# Design review: an antibody Fv against a SinR family protein

The starting design was an antibody Fv modelled against helices and adjoining loops of a SinR family protein from Microbacteriaceae.

Target sequence: MAKYLLSYDLSSPVRNYDDLIKHLESTYGADGHVLESVWLIDSQDSIGDVRDAAREFIDANDKLMVVALKENVGHRWATANLDSVSRWFKGH

Starting design: VH: QVQLLESGGKLVKPGGSLRLSCAASGFTFSDFNMIWIRQAPGKGLEWISYIYRGSTFTIYADSLMGRFTISRDNAKNSLYLQMNSLRTEDTAVYYCARRPFGALRYLEDDSDAVHWGQGTLVTVSS VL: DIVMTQSPLSLPVTPGEPASISCRSSQSLQFSEGYYLLEWYLQKPGQSPQLLIYLASNRASGVPDRFSGSGSGTDFTLKISRVEAEDAGVYYCMQYRFVRMTFGGGTKVEIK

Co-folded model of the target and the binder:
Amino acid sequence: MAKYLLSYDLSSPVRNYDDLIKHLESTYGADGHVLESVWLIDSQDSIGDVRDAAREFIDANDKLMVVALKENVGHRWATANLDSVSRWFKGH
Amino acid sequence: QVQLLESGGKLVKPGGSLRLSCAASGFTFSDFNMIWIRQAPGKGLEWISYIYRGSTFTIYADSLMGRFTISRDNAKNSLYLQMNSLRTEDTAVYYCARRPFGALRYLEDDSDAVHWGQGTLVTVSS
Amino acid sequence: DIVMTQSPLSLPVTPGEPASISCRSSQSLQFSEGYYLLEWYLQKPGQSPQLLIYLASNRASGVPDRFSGSGSGTDFTLKISRVEAEDAGVYYCMQYRFVRMTFGGGTKVEIK
Repeated sequence: MAKYLLSYDLSSPVRNYDDLIKHLESTYGADGHVLESVWLIDSQDSIGDVRDAAREFIDANDKLMVVALKENVGHRWATANLDSVSRWFKGH
Repeated sequence: QVQLLESGGKLVKPGGSLRLSCAASGFTFSDFNMIWIRQAPGKGLEWISYIYRGSTFTIYADSLMGRFTISRDNAKNSLYLQMNSLRTEDTAVYYCARRPFGALRYLEDDSDAVHWGQGTLVTVSS
Repeated sequence: DIVMTQSPLSLPVTPGEPASISCRSSQSLQFSEGYYLLEWYLQKPGQSPQLLIYLASNRASGVPDRFSGSGSGTDFTLKISRVEAEDAGVYYCMQYRFVRMTFGGGTKVEIK
């Protein structure tokens, strides 16, 4: 299992955005949707496979990044006005 | 040899239910996204459903109006389509197909190419 | 959903002559620079569709070199340089830029 941060910048709100959200929720869990365009992911998939799966739902003009998070060293976060990040790390 | 074999197509009455199967062999089934496509007699091709290789994510064509359910069992190398509340317009040949994971994968390894089954005929008639 | 428009609907061809089929999409099929997510299929009577071209311009394994695909953005063409009797059937373009793939209406190629 590896932990990732996934984020995107979508140029236009089309049906494909709804499919992207549904894919991310059902594949990785809705509890990781911590900001409108930011996801925490816990998966056995490689970082490249996480990217490639999401790319099937975005336009050529859309931007997507996936960043690996460090494993097995107390998780560190700082947030304002949300608690979903702490809940996610406590459950993963 | 990559093989996909659909089965379960038959004559059913309107309002009935039917489950189609697609047996896969000759490749690592769990690495591929899977789709169902249908073709009504004398008509063109219509994509109807998709299932992610991880089994948890599915999409359906709006034309199905929630009546069909795609599923897969990666341990049995099998894809399924449960069809409920069948209508005469659902009469078609139903194909399963594999899709390569990753849009450019075919350029790296053409053994991951799309492959279609031979189809199974579903007839919905009184 | 992306609408795929094929023309012509029917294409009678004399053996040995070229054929050309047009496919246009309602949105760009660009995946990345130089790569467009469009496939061409041939369906012979009683058979499942067979892949001819992937990524708009790449021939699938075992497809004769008389078949070529071209185009970009929203405008794509399948060409057969010299039509043979075995090329008869219905040709479909298909976009897979998104998971909700869609097909063109088909072009029936008939050998005169």

HC and LC denote the binder's heavy and light chains, each numbered sequentially. In CDR-H2, HC Y52 and F57 lay against the target helix carrying H23, while HC R53 paired with target D45 and D49. HC F101, in CDR-H3, rested on target D49 and A53. CDR-L1 and CDR-L3 covered target R55 to A60, and LC R100 formed a salt bridge with target D19.

All structures and outcomes here reflect a model's predictions rather than laboratory measurements.

## Round 1

When HC I59→Y + LC F98→V was introduced, predicted binding declined sharply. HC I59 had rested on target D19, and LC F98 on target F57, I58 and D59. The variant could not be placed reliably. Tyrosine may have crowded its site, or valine may have been too small to replace the ring.

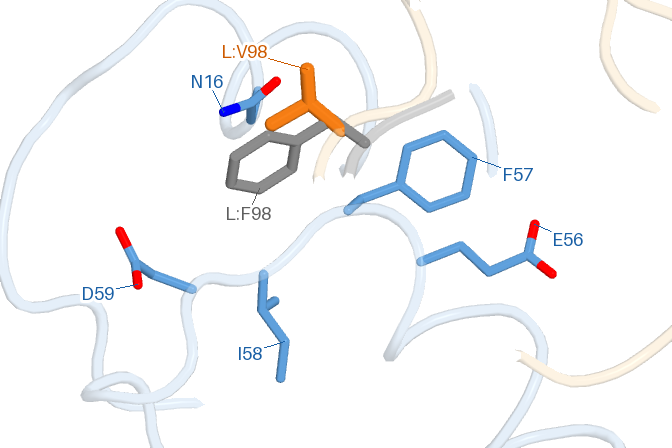
LC F98→V is overlaid on the earlier pose near target F57, I58 and D59, with the old side chain gray, the new one orange and target residues blue. Dashes in these pictures mark polar contacts in a single prediction; the text follows the consensus of the predictions, so the two can differ.

## Round 2

HC I59→L + LC S32→T helped predicted binding, and both mutations were carried forward. Leucine still lay against target D19, and threonine, in CDR-L1, only grazed target R55, as serine had. The contacts did not explain the gain.

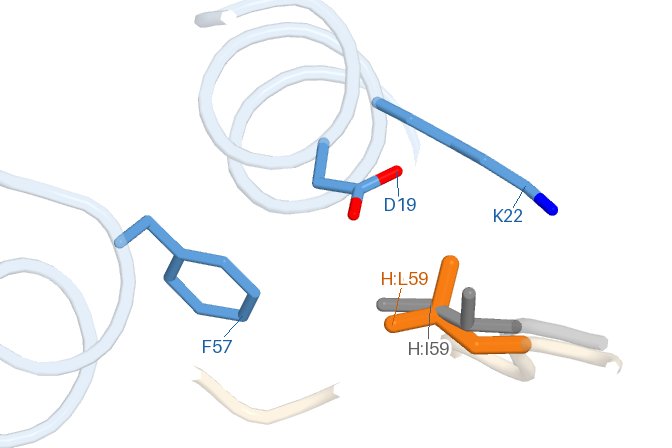
HC I59→L is shown with target D19, K22 and F57.

## Round 3

HC Y52→I + LC V99→G was tried; binding held about steady, per the model, and neither mutation was kept. Isoleucine gave up most of tyrosine's packing on target H23, T27 and A53, and glycine lost valine's contact with target F57. New bonds may have compensated: a salt bridge from LC R97 to target D59 and a backbone hydrogen bond from LC F98 to target E56.

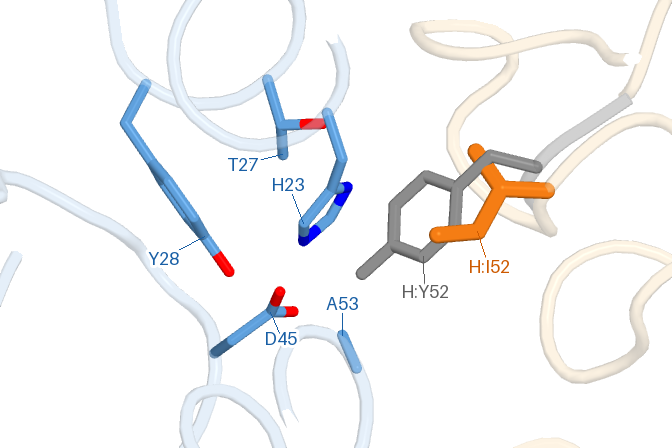
HC Y52→I is shown with target H23, T27, D45 and A53.

## Round 4

The change LC Q30→L + LC A60→L was computed to stabilize binding and became the best design so far. LC L30 lay against target A60 as glutamine had, plausibly a better match for that nonpolar methyl group. LC position 60, in CDR-L2, made no lasting contact before or after. Hydrogen bonds also appeared from the HC A103 backbone to target E56 and from LC T32 to target R55. Neither mutation's share was isolated.

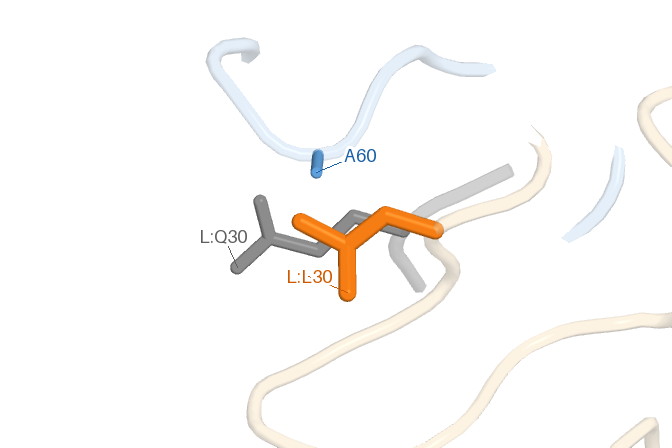
LC Q30→L is shown beside target A60.

## Round 5

When HC F101→Q + LC R100→G entered the best design so far, predicted binding fell steeply, and the pair was dropped. No dependable pose emerged. The mutations removed both the ring on target D49 and A53 and the charge paired with target D19, and either loss could have been responsible.

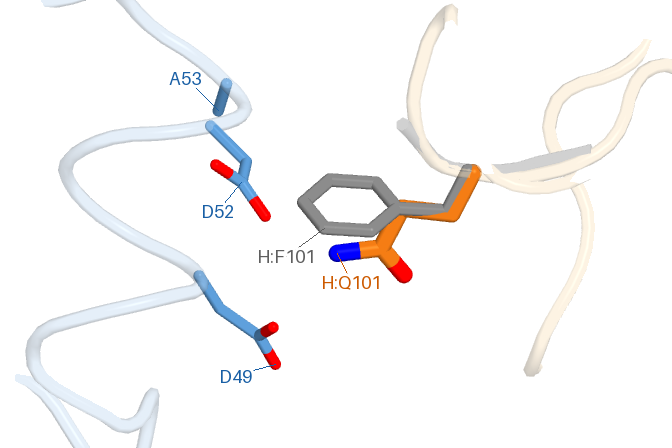
HC F101→Q is overlaid on the earlier pose near target D49, D52 and A53.

## Round 6

HC Y52→P + HC L59→I badly hurt predicted binding and was discarded. The pose was uncertain. Isoleucine had already sat against target D19 in the starting design, so suspicion fell on proline. Since round 3 tolerated losing the tyrosine ring from target H23, T27 and A53, proline may instead have distorted the CDR-H2 backbone.

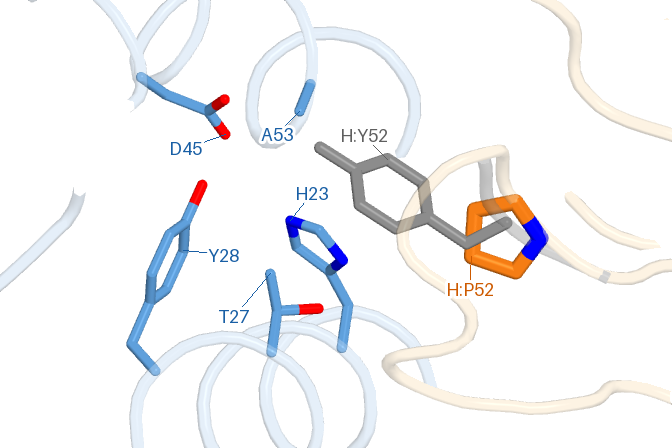
HC Y52→P is overlaid on the earlier pose near target H23, T27 and A53.

## Round 7

LC F98→A + LC R100→F was tried; modelled binding dropped sharply, and neither was retained. Alanine touched target N16 but lost the packing on target F57, I58 and D59 and the backbone bond to target E56. LC F100 merely brushed target R15, and its uncharged ring could not replace the salt bridge to target D19.

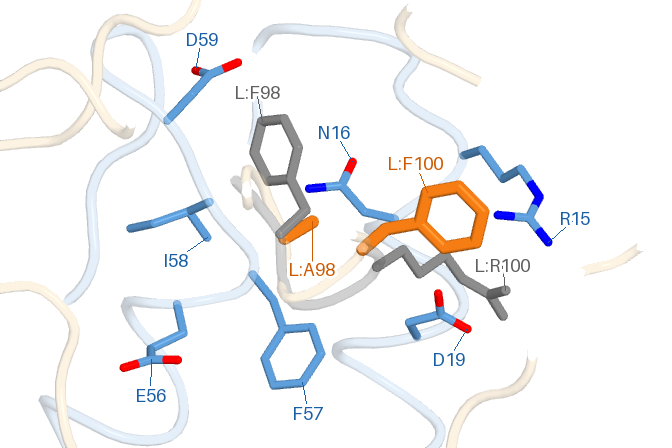
LC F98→A + LC R100→F is shown with target R15, N16, D19 and E56 to D59.

## Round 8

The change HC F101→D + LC F98→L was predicted to be strongly destabilizing for binding and was set aside. Without a reliable pose, the cause remained tentative. Aspartate would have brought negative charge beside target D49, while leucine may have covered target F57 to D59 less well than a flat ring.

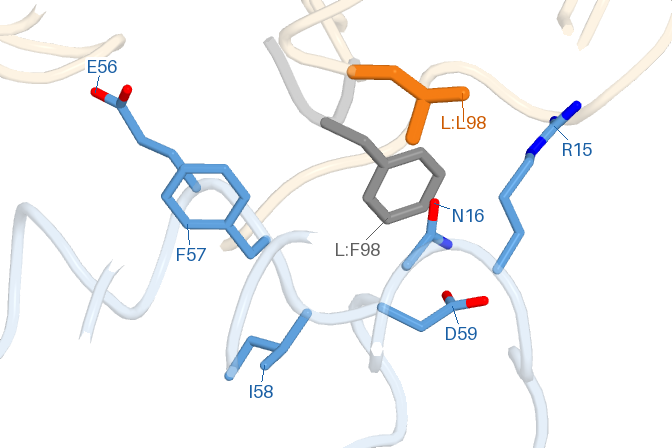
LC F98→L is overlaid on the earlier pose near target E56 to D59.

## Round 9

When HC F57→I + LC R100→Q was introduced, predicted binding declined greatly, and the best design so far stood. The model found no convincing placement. The HC F57 ring had spanned target K22, H23 and F57, perhaps too broad a patch for isoleucine, and neutral glutamine could not form a salt bridge with target D19.

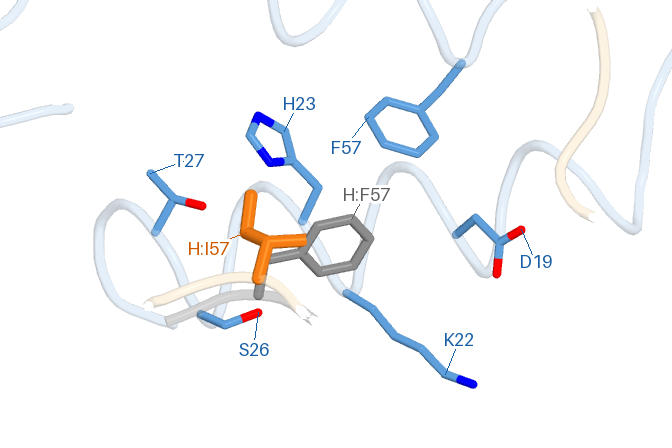
HC F57→I is overlaid on the earlier pose near target K22, H23 and F57.

## Round 10

HC Y52→W + LC F31→Q severely hurt computed binding and was rejected. Tryptophan kept the contacts with target H23, T27 and A53, but glutamine only skimmed target R55, where phenylalanine had packed. LC T32 also lost its hydrogen bond to that arginine. New salt bridges, HC D62 to target R15 and LC E33 to target R55, did not rescue the design. Uncovering target R55 was a plausible cause, though tryptophan's bulk could have contributed.

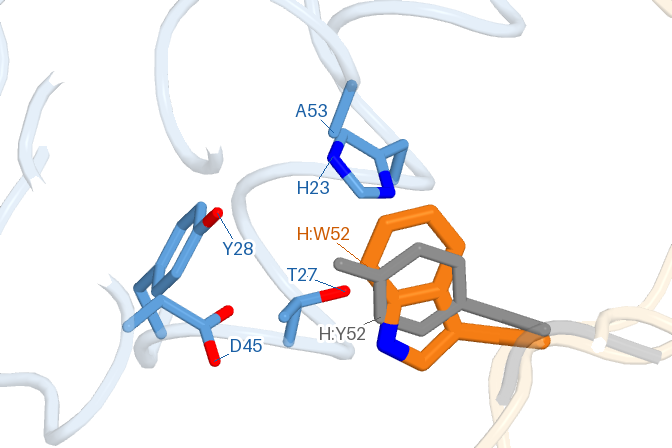
HC Y52→W is shown with target H23, T27 and A53.

## Round 11

HC A103→F + LC F98→N was tried; binding dropped, per the model, and the pair was not kept. The new CDR-H3 ring lay against target E56, but the backbone hydrogen bonds from HC G102 and A103 to that residue disappeared. Asparagine left target E56 to D59 and only grazed target R15 and D19. Gains elsewhere, including a hydrogen bond from HC Y50 to target E56, apparently fell short.

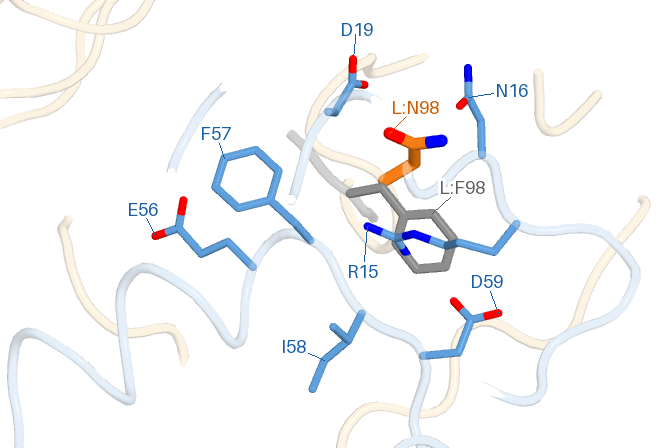
LC F98→N is shown with target R15, D19 and E56 to D59.

## Round 12

For HC F101→R + LC F98→N, the predicted verdict was a large loss of binding, and neither went forward. Asparagine again left the patch that LC F98 had covered. Arginine found no lasting partner despite the acidic target D49 nearby, and HC R53 lost its salt bridge to that aspartate. The steeper fall than in round 11 suggested that HC F101 mattered, although the variants also differed at HC position 103.

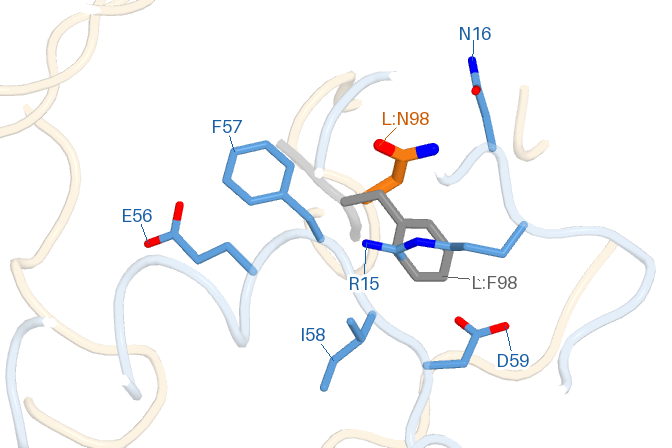
LC F98→N is shown with target R15, N16 and E56 to D59.

## Round 13

When HC T58→A + LC T32→F was introduced, predicted binding improved, giving a new best design so far. LC F32 traded threonine's hydrogen bond to target R55 for packing across target R55, I58, D59 and A60. HC position 58, previously without a stable contact, gained a hydrogen bond from its backbone to target K22. The ring's wider reach, the new bond or both could have produced the gain.

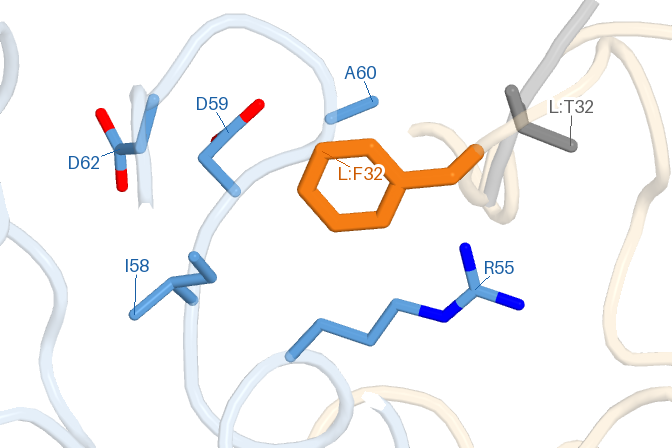
LC T32→F is shown with target R55, I58, D59 and A60.

## Round 14

LC Q27→E + LC F98→Y neither clearly helped nor hurt predicted binding and was not adopted. In CDR-L1, glutamate turned a glancing contact with target R15 into a salt bridge. Tyrosine preserved the packing on target F57 and I58 and the backbone bond to target E56, adding hydrogen bonds to target R15 and D59. The new polar bonds may only have repaid the cost of displacing water.

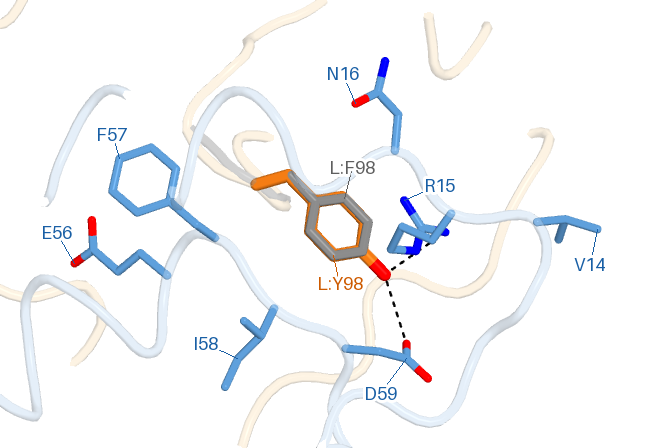
LC F98→Y is shown with target R15 and E56 to D59.

## Round 15

LC Q27→M + LC L30→M was tried; modelled binding dropped steeply, and both were discarded. LC position 27 stayed peripheral, brushing target D59 instead of R15, and LC M30 still lay against target A60. Farther away, HC A58 lost its bond to target K22 and HC A103 its packing on target E56. This hinted at a shifted pose, but the local contacts did not explain so large a loss.

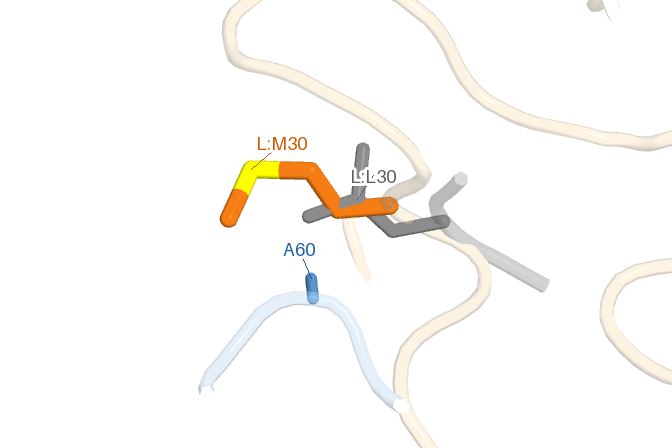
LC L30→M is shown beside target A60.

## The resulting design

The overall best came from round 13 and differed from the start by HC T58→A + HC I59→L + LC Q30→L + LC S32→F + LC A60→L. Its predicted binding was far better than the starting design's, and its interface was modelled with confidence.

Final design: VH: QVQLLESGGKLVKPGGSLRLSCAASGFTFSDFNMIWIRQAPGKGLEWISYIYRGSTFALYADSLMGRFTISRDNAKNSLYLQMNSLRTEDTAVYYCARRPFGALRYLEDDSDAVHWGQGTLVTVSS VL: DIVMTQSPLSLPVTPGEPASISCRSSQSLLFFEGYYLLEWYLQKPGQSPQLLIYLASNRLSGVPDRFSGSGSGTDFTLKISRVEAEDAGVYYCMQYRFVRMTFGGGTKVEIK

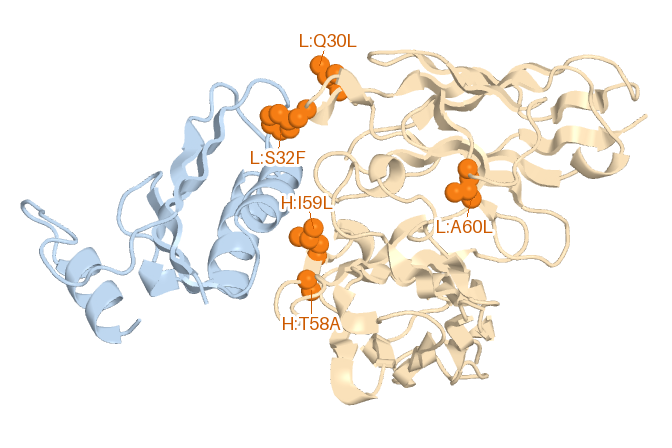
The final complex is shown with the target pale blue, the binder pale orange and side chains that differ from the start as orange spheres.

## What this target wants

Because mutations came in pairs, single-position preferences remained inferences. The predictions favored aromatic cover of target R55 to A60, with phenylalanine at LC 31 and 32 and phenylalanine or tyrosine at LC 98, joined by leucine at LC 30. On the heavy chain, they favored F101 against target D49 and A53, F57 against target K22 and H23, and alanine and leucine at HC 58 and 59. The best design also retained arginines facing acids, LC R100 at target D19 and HC R53 at target D45 and D49, though HC R53 was never varied.

Extra polar bonds did not reliably help predicted binding. HC 52 tolerated isoleucine in one pairing, whereas variants with proline or tryptophan there fared poorly, as did paired methionines at LC 27 and 30. Most consistently, the predictions disfavored designs that removed the ring at LC 98, put a polar or charged residue at HC 101, or gave up the positive charge at LC 100.